Interviewer: The target is putative basic salivary proline-rich protein 4 from Nocardioidaceae: MQKRALLSAHRAAARQSGHRDNSWESLQEAVRMEVDYVEFDVHRTRDGEFVLHHDGHIRDRIGRKVRIADRTYAALSRLAPFRLVRYREALELLATHGKHAHIDLKFASPANHLGLPHEVDAAEIALEVMRESFIVTTMVDESVRVLRDWADLRAPETLVGLSLGGVDFRHHPLKLVRLKLSEFFPEGRIRRCRSNLVVVEHRLADVWLLRWAHRRNIKVLVWTVDNPGRLRRFVYDKRVWMVTSNHPARALLPA

The starting design is a 64-residue minibinder: PRDFTERQVEFFLDFFKDLFQRSIDDGAFSREELRDPRLREQFRRYFKDYFSDEFLDRLFAYFD

Predicted structure:
Amino acid sequence: MQKRALLSAHRAAARQSGHRDNSWESLQEAVRMEVDYVEFDVHRTRDGEFVLHHDGHIRDRIGRKVRIADRTYAALSRLAPFRLVRYREALELLATHGKHAHIDLKFASPANHLGLPHEVDAAEIALEVMRESFIVTTMVDESVRVLRDWADLRAPETLVGLSLGGVDFRHHPLKLVRLKLSEFFPEGRIRRCRSNLVVVEHRLADVWLLRWAHRRNIKVLVWTVDNPGRLRRFVYDKRVWMVTSNHPARALLPA
Amino acid sequence: PRDFTERQVEFFLDFFKDLFQRSIDDGAFSREELRDPRLREQFRRYFKDYFSDEFLDRLFAYFD
């Protein structure tokens, strides 16, 4: 019997259940799914509340963009035409149902921030609520380094992953090429930030990074895989630790 | 330059071709600008540690 990789429900698998991404309803459905991890995206409000949302802004009831970082949780809650789920609430729901948290940070501490980094604040809440039942992922090298420094002292087994492959094509072309090259050949970035989990877009994993990570005994998380054939291929690849999908049920179809 | 298999080379060519085409479609630069030797030289400097000049000649040819 071939061992299957772990499954992570992308944005609480809202697409599978028919709910809004990162919503309370999607989380409630995700905890009943046959998944090991529930993934959600985290932003920080002006007053330090962590909330579930992918983009750095919400749209109010008349379509106006409101930046999450610029408003208090209370103000955002009044403006949003949907429930803006708090990070702690999501973690508590997962803990109650025996699911692990796959926490994707969409913020970073300002360069001149005094005190503990905001990434560490989020990780301490996760440690309190989930104990060892979480991972943290981010596209920001410095956030990975900061979290790895924290983990070495507080929770050495914590997986902190540098996310590769997710960048929007709106950058200046020269910067975009430079960024993509650093994602194809991330050895220096991984070494400098000390990532102990490689989080990689499935096409990029397919070509090169699975072999590279396997030779170094670094766990690999592949995202976001929705095609049933590709999903089954990755979940039965011995080099893959976990796969993130919008449709995790597709991994459970018969061979 | 690194040693890549033919499969890897084809992946990278397809990826960067698609990237350049999307950049043109989004208005970040035009096809005419991509033919400019000065812009191509800037791309060559970024690629030289990873890819041969032959690889870049093949990539740019899609836009000639």

How does it sit?

Designer: It lies along a largely hydrophobic stretch of the target, whose residues here are all numbered above 160. The binder's first helix meets target F169, L176, K180, F184 and V207, while its third covers P173, L174, V177, R178 and L181. Binder loops gather around target F185. Every structure and outcome here is a computational prediction, not a measurement.

Interviewer: Take that as the baseline, with R2V+F4Y+L19V as the first mutant. Loop residues R2 and F4 touch target F185, R2 forms a salt bridge with E187, and L19 in helix 1 meets F169 and L176. Is this predicted to be an improvement?

Designer: No, a step backward, and the mutant cannot be placed reliably. The substitutions alter separate parts of the interface together, so none can take the blame alone.

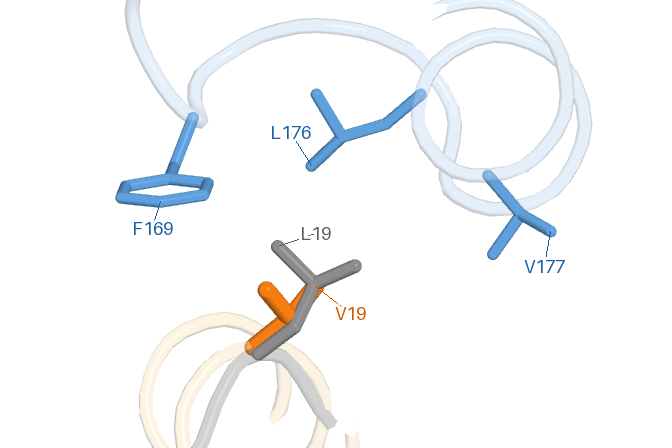
L19V is overlaid on the earlier pose, with the old side chain gray, the new one orange, and target F169, L176 and V177 blue. In every panel, a dashed line is a polar contact in that particular model; the text goes by what most predictions agree on, which may be fewer bonds.

Interviewer: Q8 in helix 1 rests against target V207 and hydrogen-bonds to its backbone. Is Q8I likely to strengthen binding?

Designer: No, it is predicted to weaken it, and the pose is uncertain. Isoleucine's side chain cannot make that hydrogen bond, which may help position the helix.

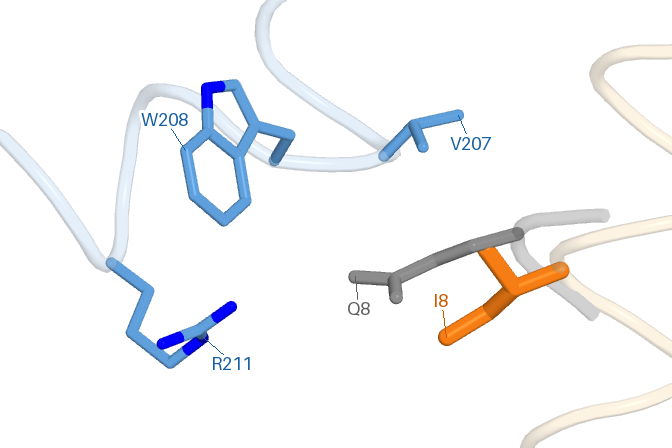
Q8I is overlaid on the earlier pose beside target V207, W208 and R211.

Interviewer: F43 in helix 3 touches target P173, L174 and V177. Is modelled binding better with F43M?

Designer: Yes, far better, and this becomes the baseline. M43 keeps P173 and V177. Binder F20 and F29 gain target L176 and L39 gains P173, although F11 loses F184. A slimmer, flexible side chain probably lets its neighbors settle closer.

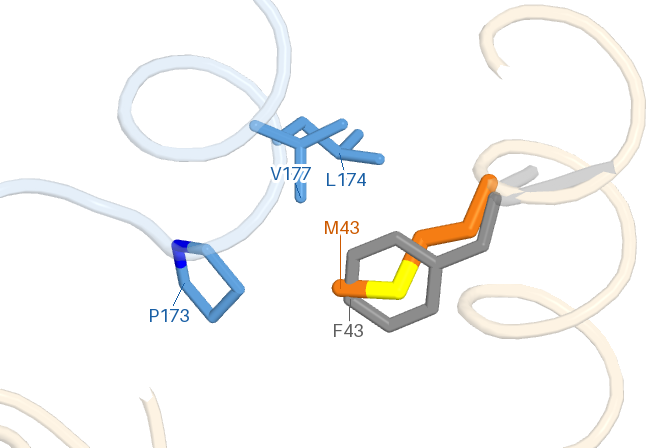
F43M is shown with target P173, L174 and V177.

Interviewer: Besides M43's contacts, F20 in helix 1 now meets target L176 and V177, and loop residue F51 meets F185. Where does F20L+M43V+F51I land relative to the baseline?

Designer: Far below it in the prediction, with no dependable pose. All three stay hydrophobic but shrink, so together they may fill the interface poorly.

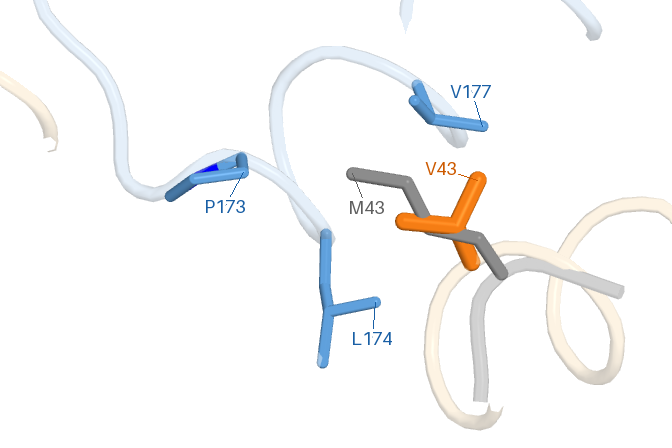
M43V is overlaid on the earlier pose near target P173, L174 and V177.

Interviewer: Loop residue Y50 lies against target L181 and F185. How does Y50L alter the interaction?

Designer: The predicted interaction is greatly diminished. L50 still touches both, and binder F11 and L34 gain target F184 and P173 respectively. But R2 loses its salt bridge, M43 loses P173 and F51 loses F185. The broad tyrosine ring may hold the surrounding interface in register.

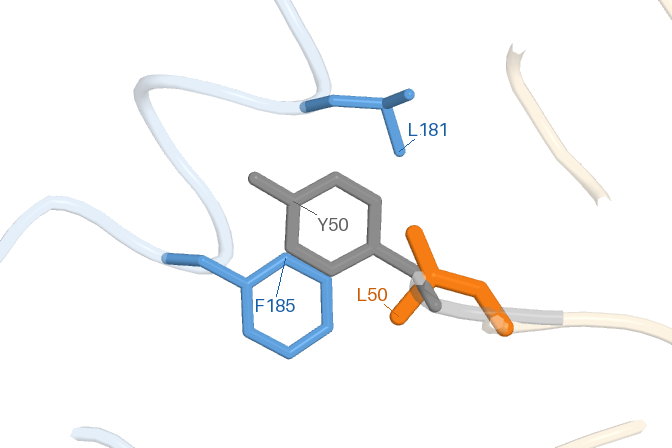
Y50L is shown with target L181 and F185.

Interviewer: L19 touches target F169, L176 and K180, F20 touches L176 and V177, and Q42 in helix 3 touches L174. If we introduce L19A+F20L+Q42R, should we expect improvement?

Designer: No, expect a steep decline, with the binder's placement unresolved. Trimming adjacent side chains could leave a hollow over target L176, though the arginine's effect cannot be separated out.

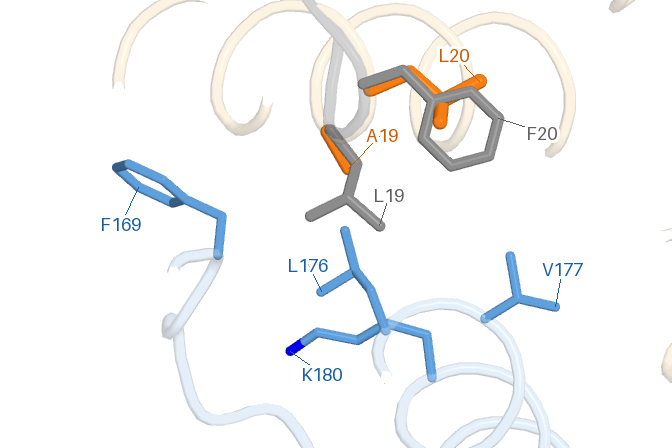
L19A and F20L are overlaid on the earlier pose beside target F169, L176, V177 and K180.

Interviewer: F4 leans on target F185. Is F4V alone predicted to improve on the baseline?

Designer: No, it is a large step backward, and no trustworthy pose emerges. Valine is hydrophobic too, but probably lacks the reach and flat face that suit the target's aromatic ring.

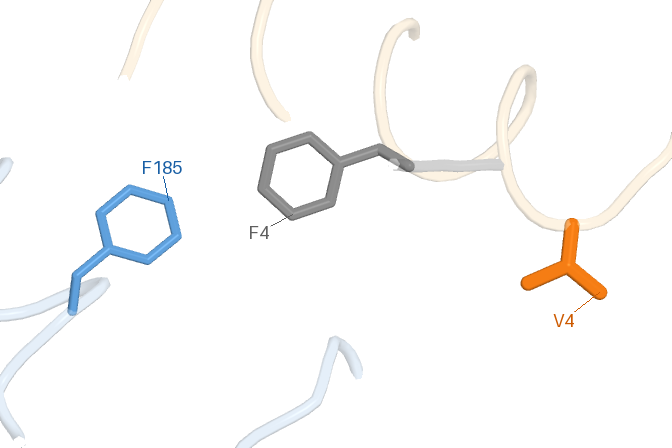
F4V is overlaid on the earlier pose next to target F185.

Interviewer: F16 in helix 1 meets target L181 and F184, Y46 in helix 3 meets L174, V177 and R178, and Y50 covers L181 and F185. Is F16M+Y46F+Y50S likely to strengthen binding?

Designer: No, it is expected to weaken it greatly, and the new contacts are uncertain. Losing the ring at 50 is a plausible cause, given Y50L, but the other substitutions may contribute.

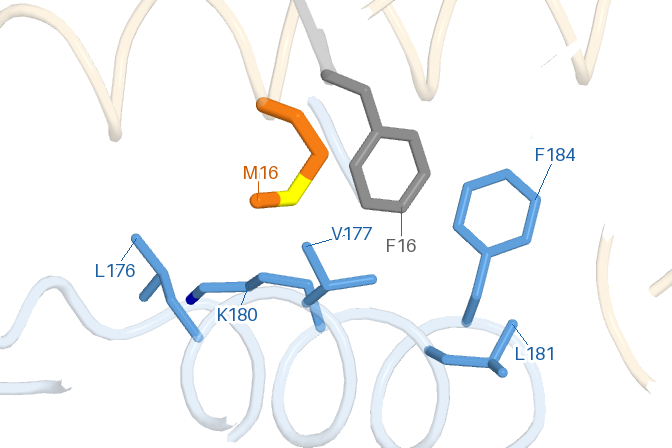
F16M is shown with target L176, V177, K180, L181 and F184.

Interviewer: L19 sits among target F169, L176 and K180. Does the binder bind better with L19I?

Designer: No, predicted binding is about the same, so the baseline stays. I19 keeps those partners, while binder F16 gains target K180 and F12 loses V207. The site seems to accept either branching pattern.

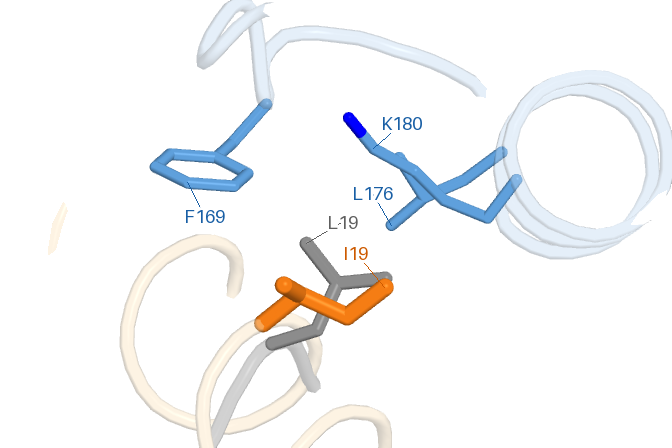
L19I is shown with target F169, L176 and K180.

Interviewer: S23 in helix 1 only grazes target F169 and L176. Where does S23F land?

Designer: Far below the baseline, by prediction, and without a settled pose. Light contact need not mean spare room, and a phenyl ring probably crowds the target loop around F169.

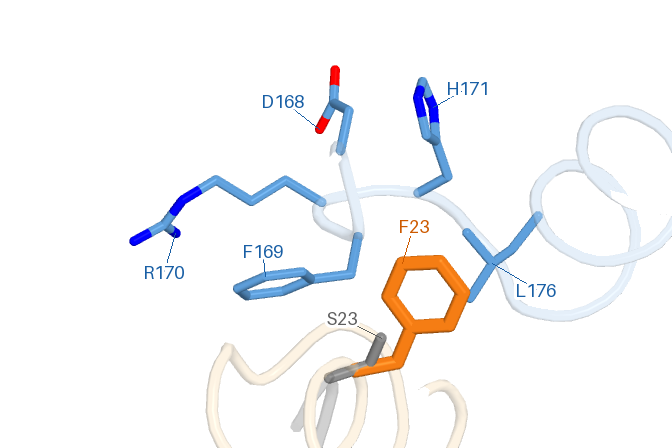
S23F is overlaid on the earlier pose near target D168, F169, R170, H171 and L176.

Interviewer: Return to L19, against target F169, L176 and K180. How does L19V alone alter the interaction?

Designer: It leaves the modelled interaction essentially unaltered, and leucine stays. V19 holds the same partners, while binder F15 gains target R203 and F16 gains K180. This suggests the first mutant suffers from R2V, F4Y or the combination, although its baseline differs.

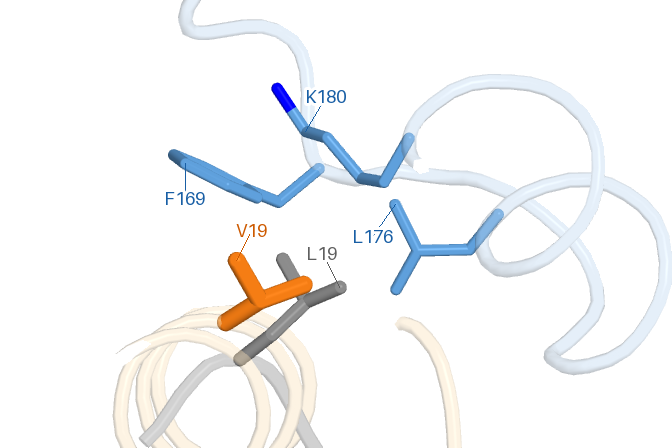
L19V is shown with target F169, L176 and K180.

Interviewer: D25 in helix 1 has no consistent target partner, Q42 touches target L174, and M43 touches P173 and V177. Should we expect improvement from D25E+Q42A+M43L?

Designer: No, expect a decline. E25 remains unengaged and A42 keeps L174. L43 trades P173 for L174, and binder F20 and F29 lose target L176. Branched leucine may undo the close fit methionine allows, though it isn't tested alone.

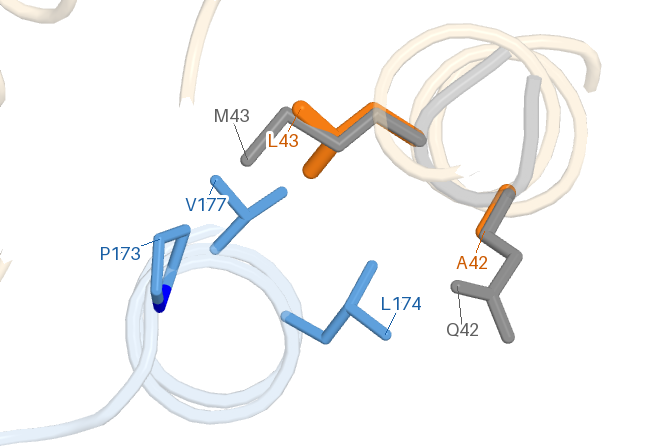
M43L and Q42A are shown with target P173, L174 and V177.

Interviewer: R2 touches target F185 and pairs with E187. Is R2M predicted to be an improvement?

Designer: Yes, an improvement, and it joins F43M in the baseline. M2 gives up the salt bridge but touches both F185 and W208. Binder S23 gains target F169, while F16 loses L181. A flexible nonpolar chain apparently suits those aromatic rings better than a charged one.

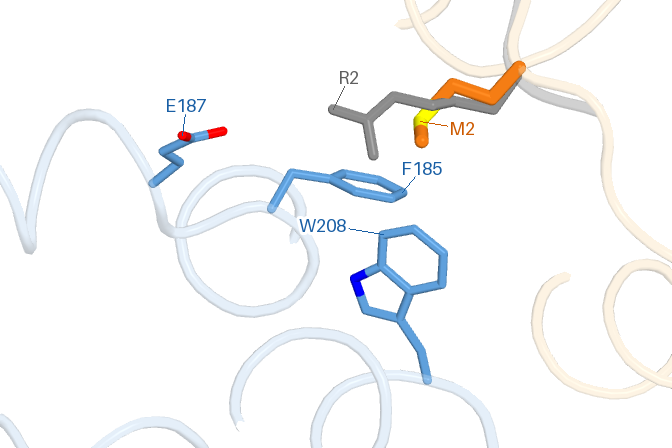
R2M is shown with target F185, E187 and W208.

Interviewer: F4 now touches target F185 and W208, F15 in helix 1 touches K180 and F184, and L19 still meets F169, L176 and K180. Is F4R+F15N+L19K likely to strengthen binding?

Designer: No, computed binding is much weaker. The binder sits differently, and none of the new residues keeps a lasting target contact. Making all three polar or charged probably removes too much hydrophobic surface.

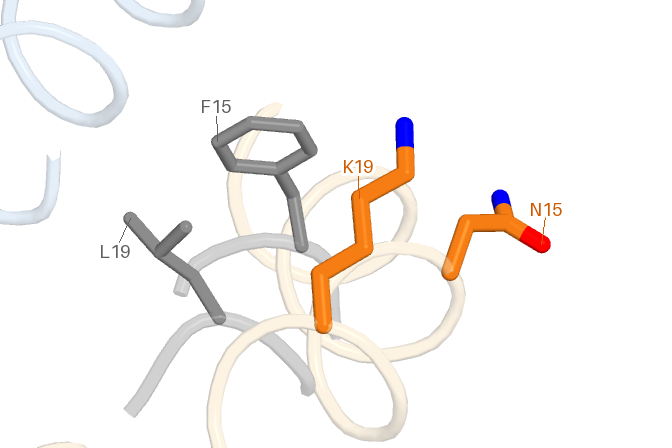
L19K and F15N are shown with the old binder overlaid on the new pose and no target residue near enough to draw.

Interviewer: F15 lies against target K180 and F184. Is binding better with F15E alone?

Designer: No, it is predicted to be far worse. The pose changes, and E15 merely brushes target R178. In this background, the new charge apparently fails to make up for the lost ring.

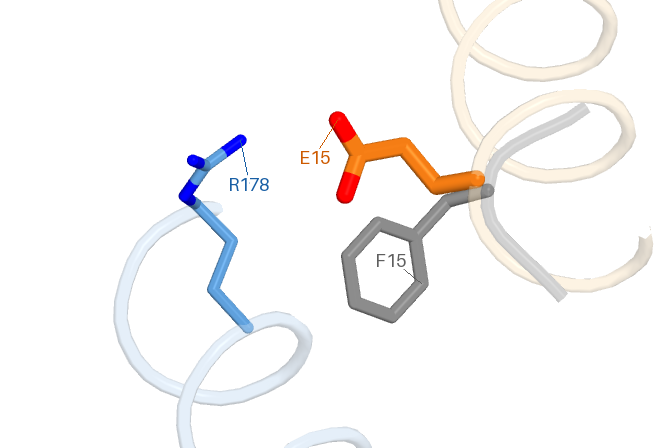
F15E is shown near target R178, with the old binder overlaid on the new pose.

Interviewer: Along with F15 on target K180 and F184, D26 in helix 1 touches F169, and Y46 touches L174, V177 and R178. Where does F15E+D26L+Y46E land?

Designer: Above the baseline in the prediction, so all three are carried forward. E15 forms salt bridges with target K180 and R203 and still touches F184. L26 lies against F169 and R170, and E46 forms a salt bridge with R178. Binder F11, F12 and F16 gain target L204, W208 and L181 respectively. Perhaps D26L, Y46E or both steady the pose in which E15 reaches its positive partners. A substitution's value can depend on its company.

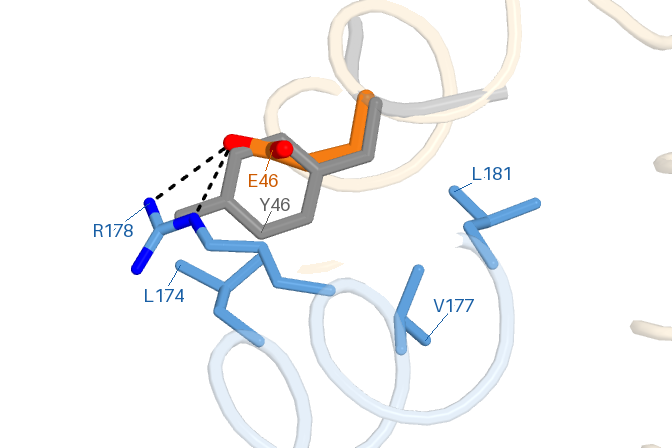
Y46E is shown with target L174, V177, R178 and L181.

Interviewer: E46 lies along target R178 and pairs with its charge. How does E46G alter the interaction?

Designer: The predicted interaction is diminished. G46 loses R178 and only skims target L181. That supports a role for the salt bridge, although glycine may also loosen the helix.

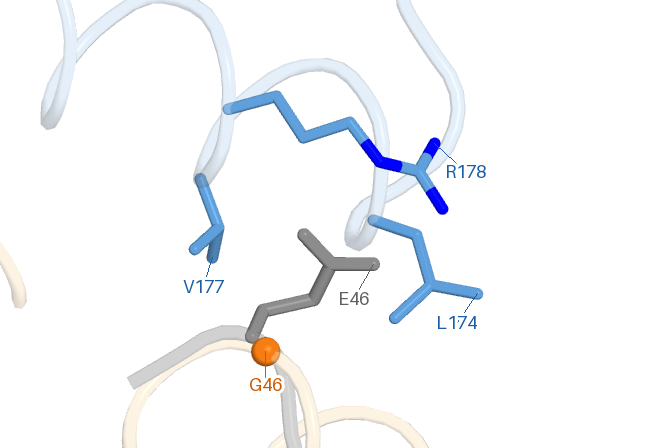
E46G is shown with target L174, V177 and R178.

Interviewer: Which design comes out best overall?

Designer: The one carrying R2M+F15E+D26L+F43M+Y46E. It is predicted to bind far better than the start, with a confidently modelled interface. Its sequence is: PMDFTERQVEFFLDEFKDLFQRSIDLGAFSREELRDPRLREQMRREFKDYFSDEFLDRLFAYFD

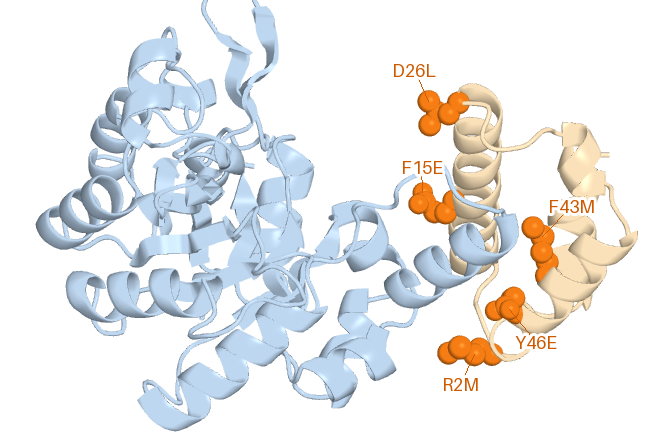
The final complex shows the target in pale blue and the binder in pale orange, with side chains that differ from the start as orange spheres.

Interviewer: What does this target want from a binder?

Designer: The predictions favor a closely fitted hydrophobic face with well-placed polar partners. Around target F185 and W208, they favor methionine at binder position 2 and aromatic rings at 4 and 50. Near target P173, they favor flexible methionine at 43. Position 19 accepts leucine, isoleucine or valine. Binder F16, F20 and F51 also line the interface, though their substitutions appear only in combinations.

Among polar contacts, they favor glutamine at 8 for the backbone of target V207, and small serine at 23 beside F169. Glutamates at 15 and 46 suit target K180, R203 and R178 when introduced together with leucine at 26.

They argue against glutamate at 15 alone, a bulky ring at 23, glycine at 46, smaller aliphatic replacements for the rings at 4 and 50, and shrinking several hydrophobic side chains at once without supplying new contacts.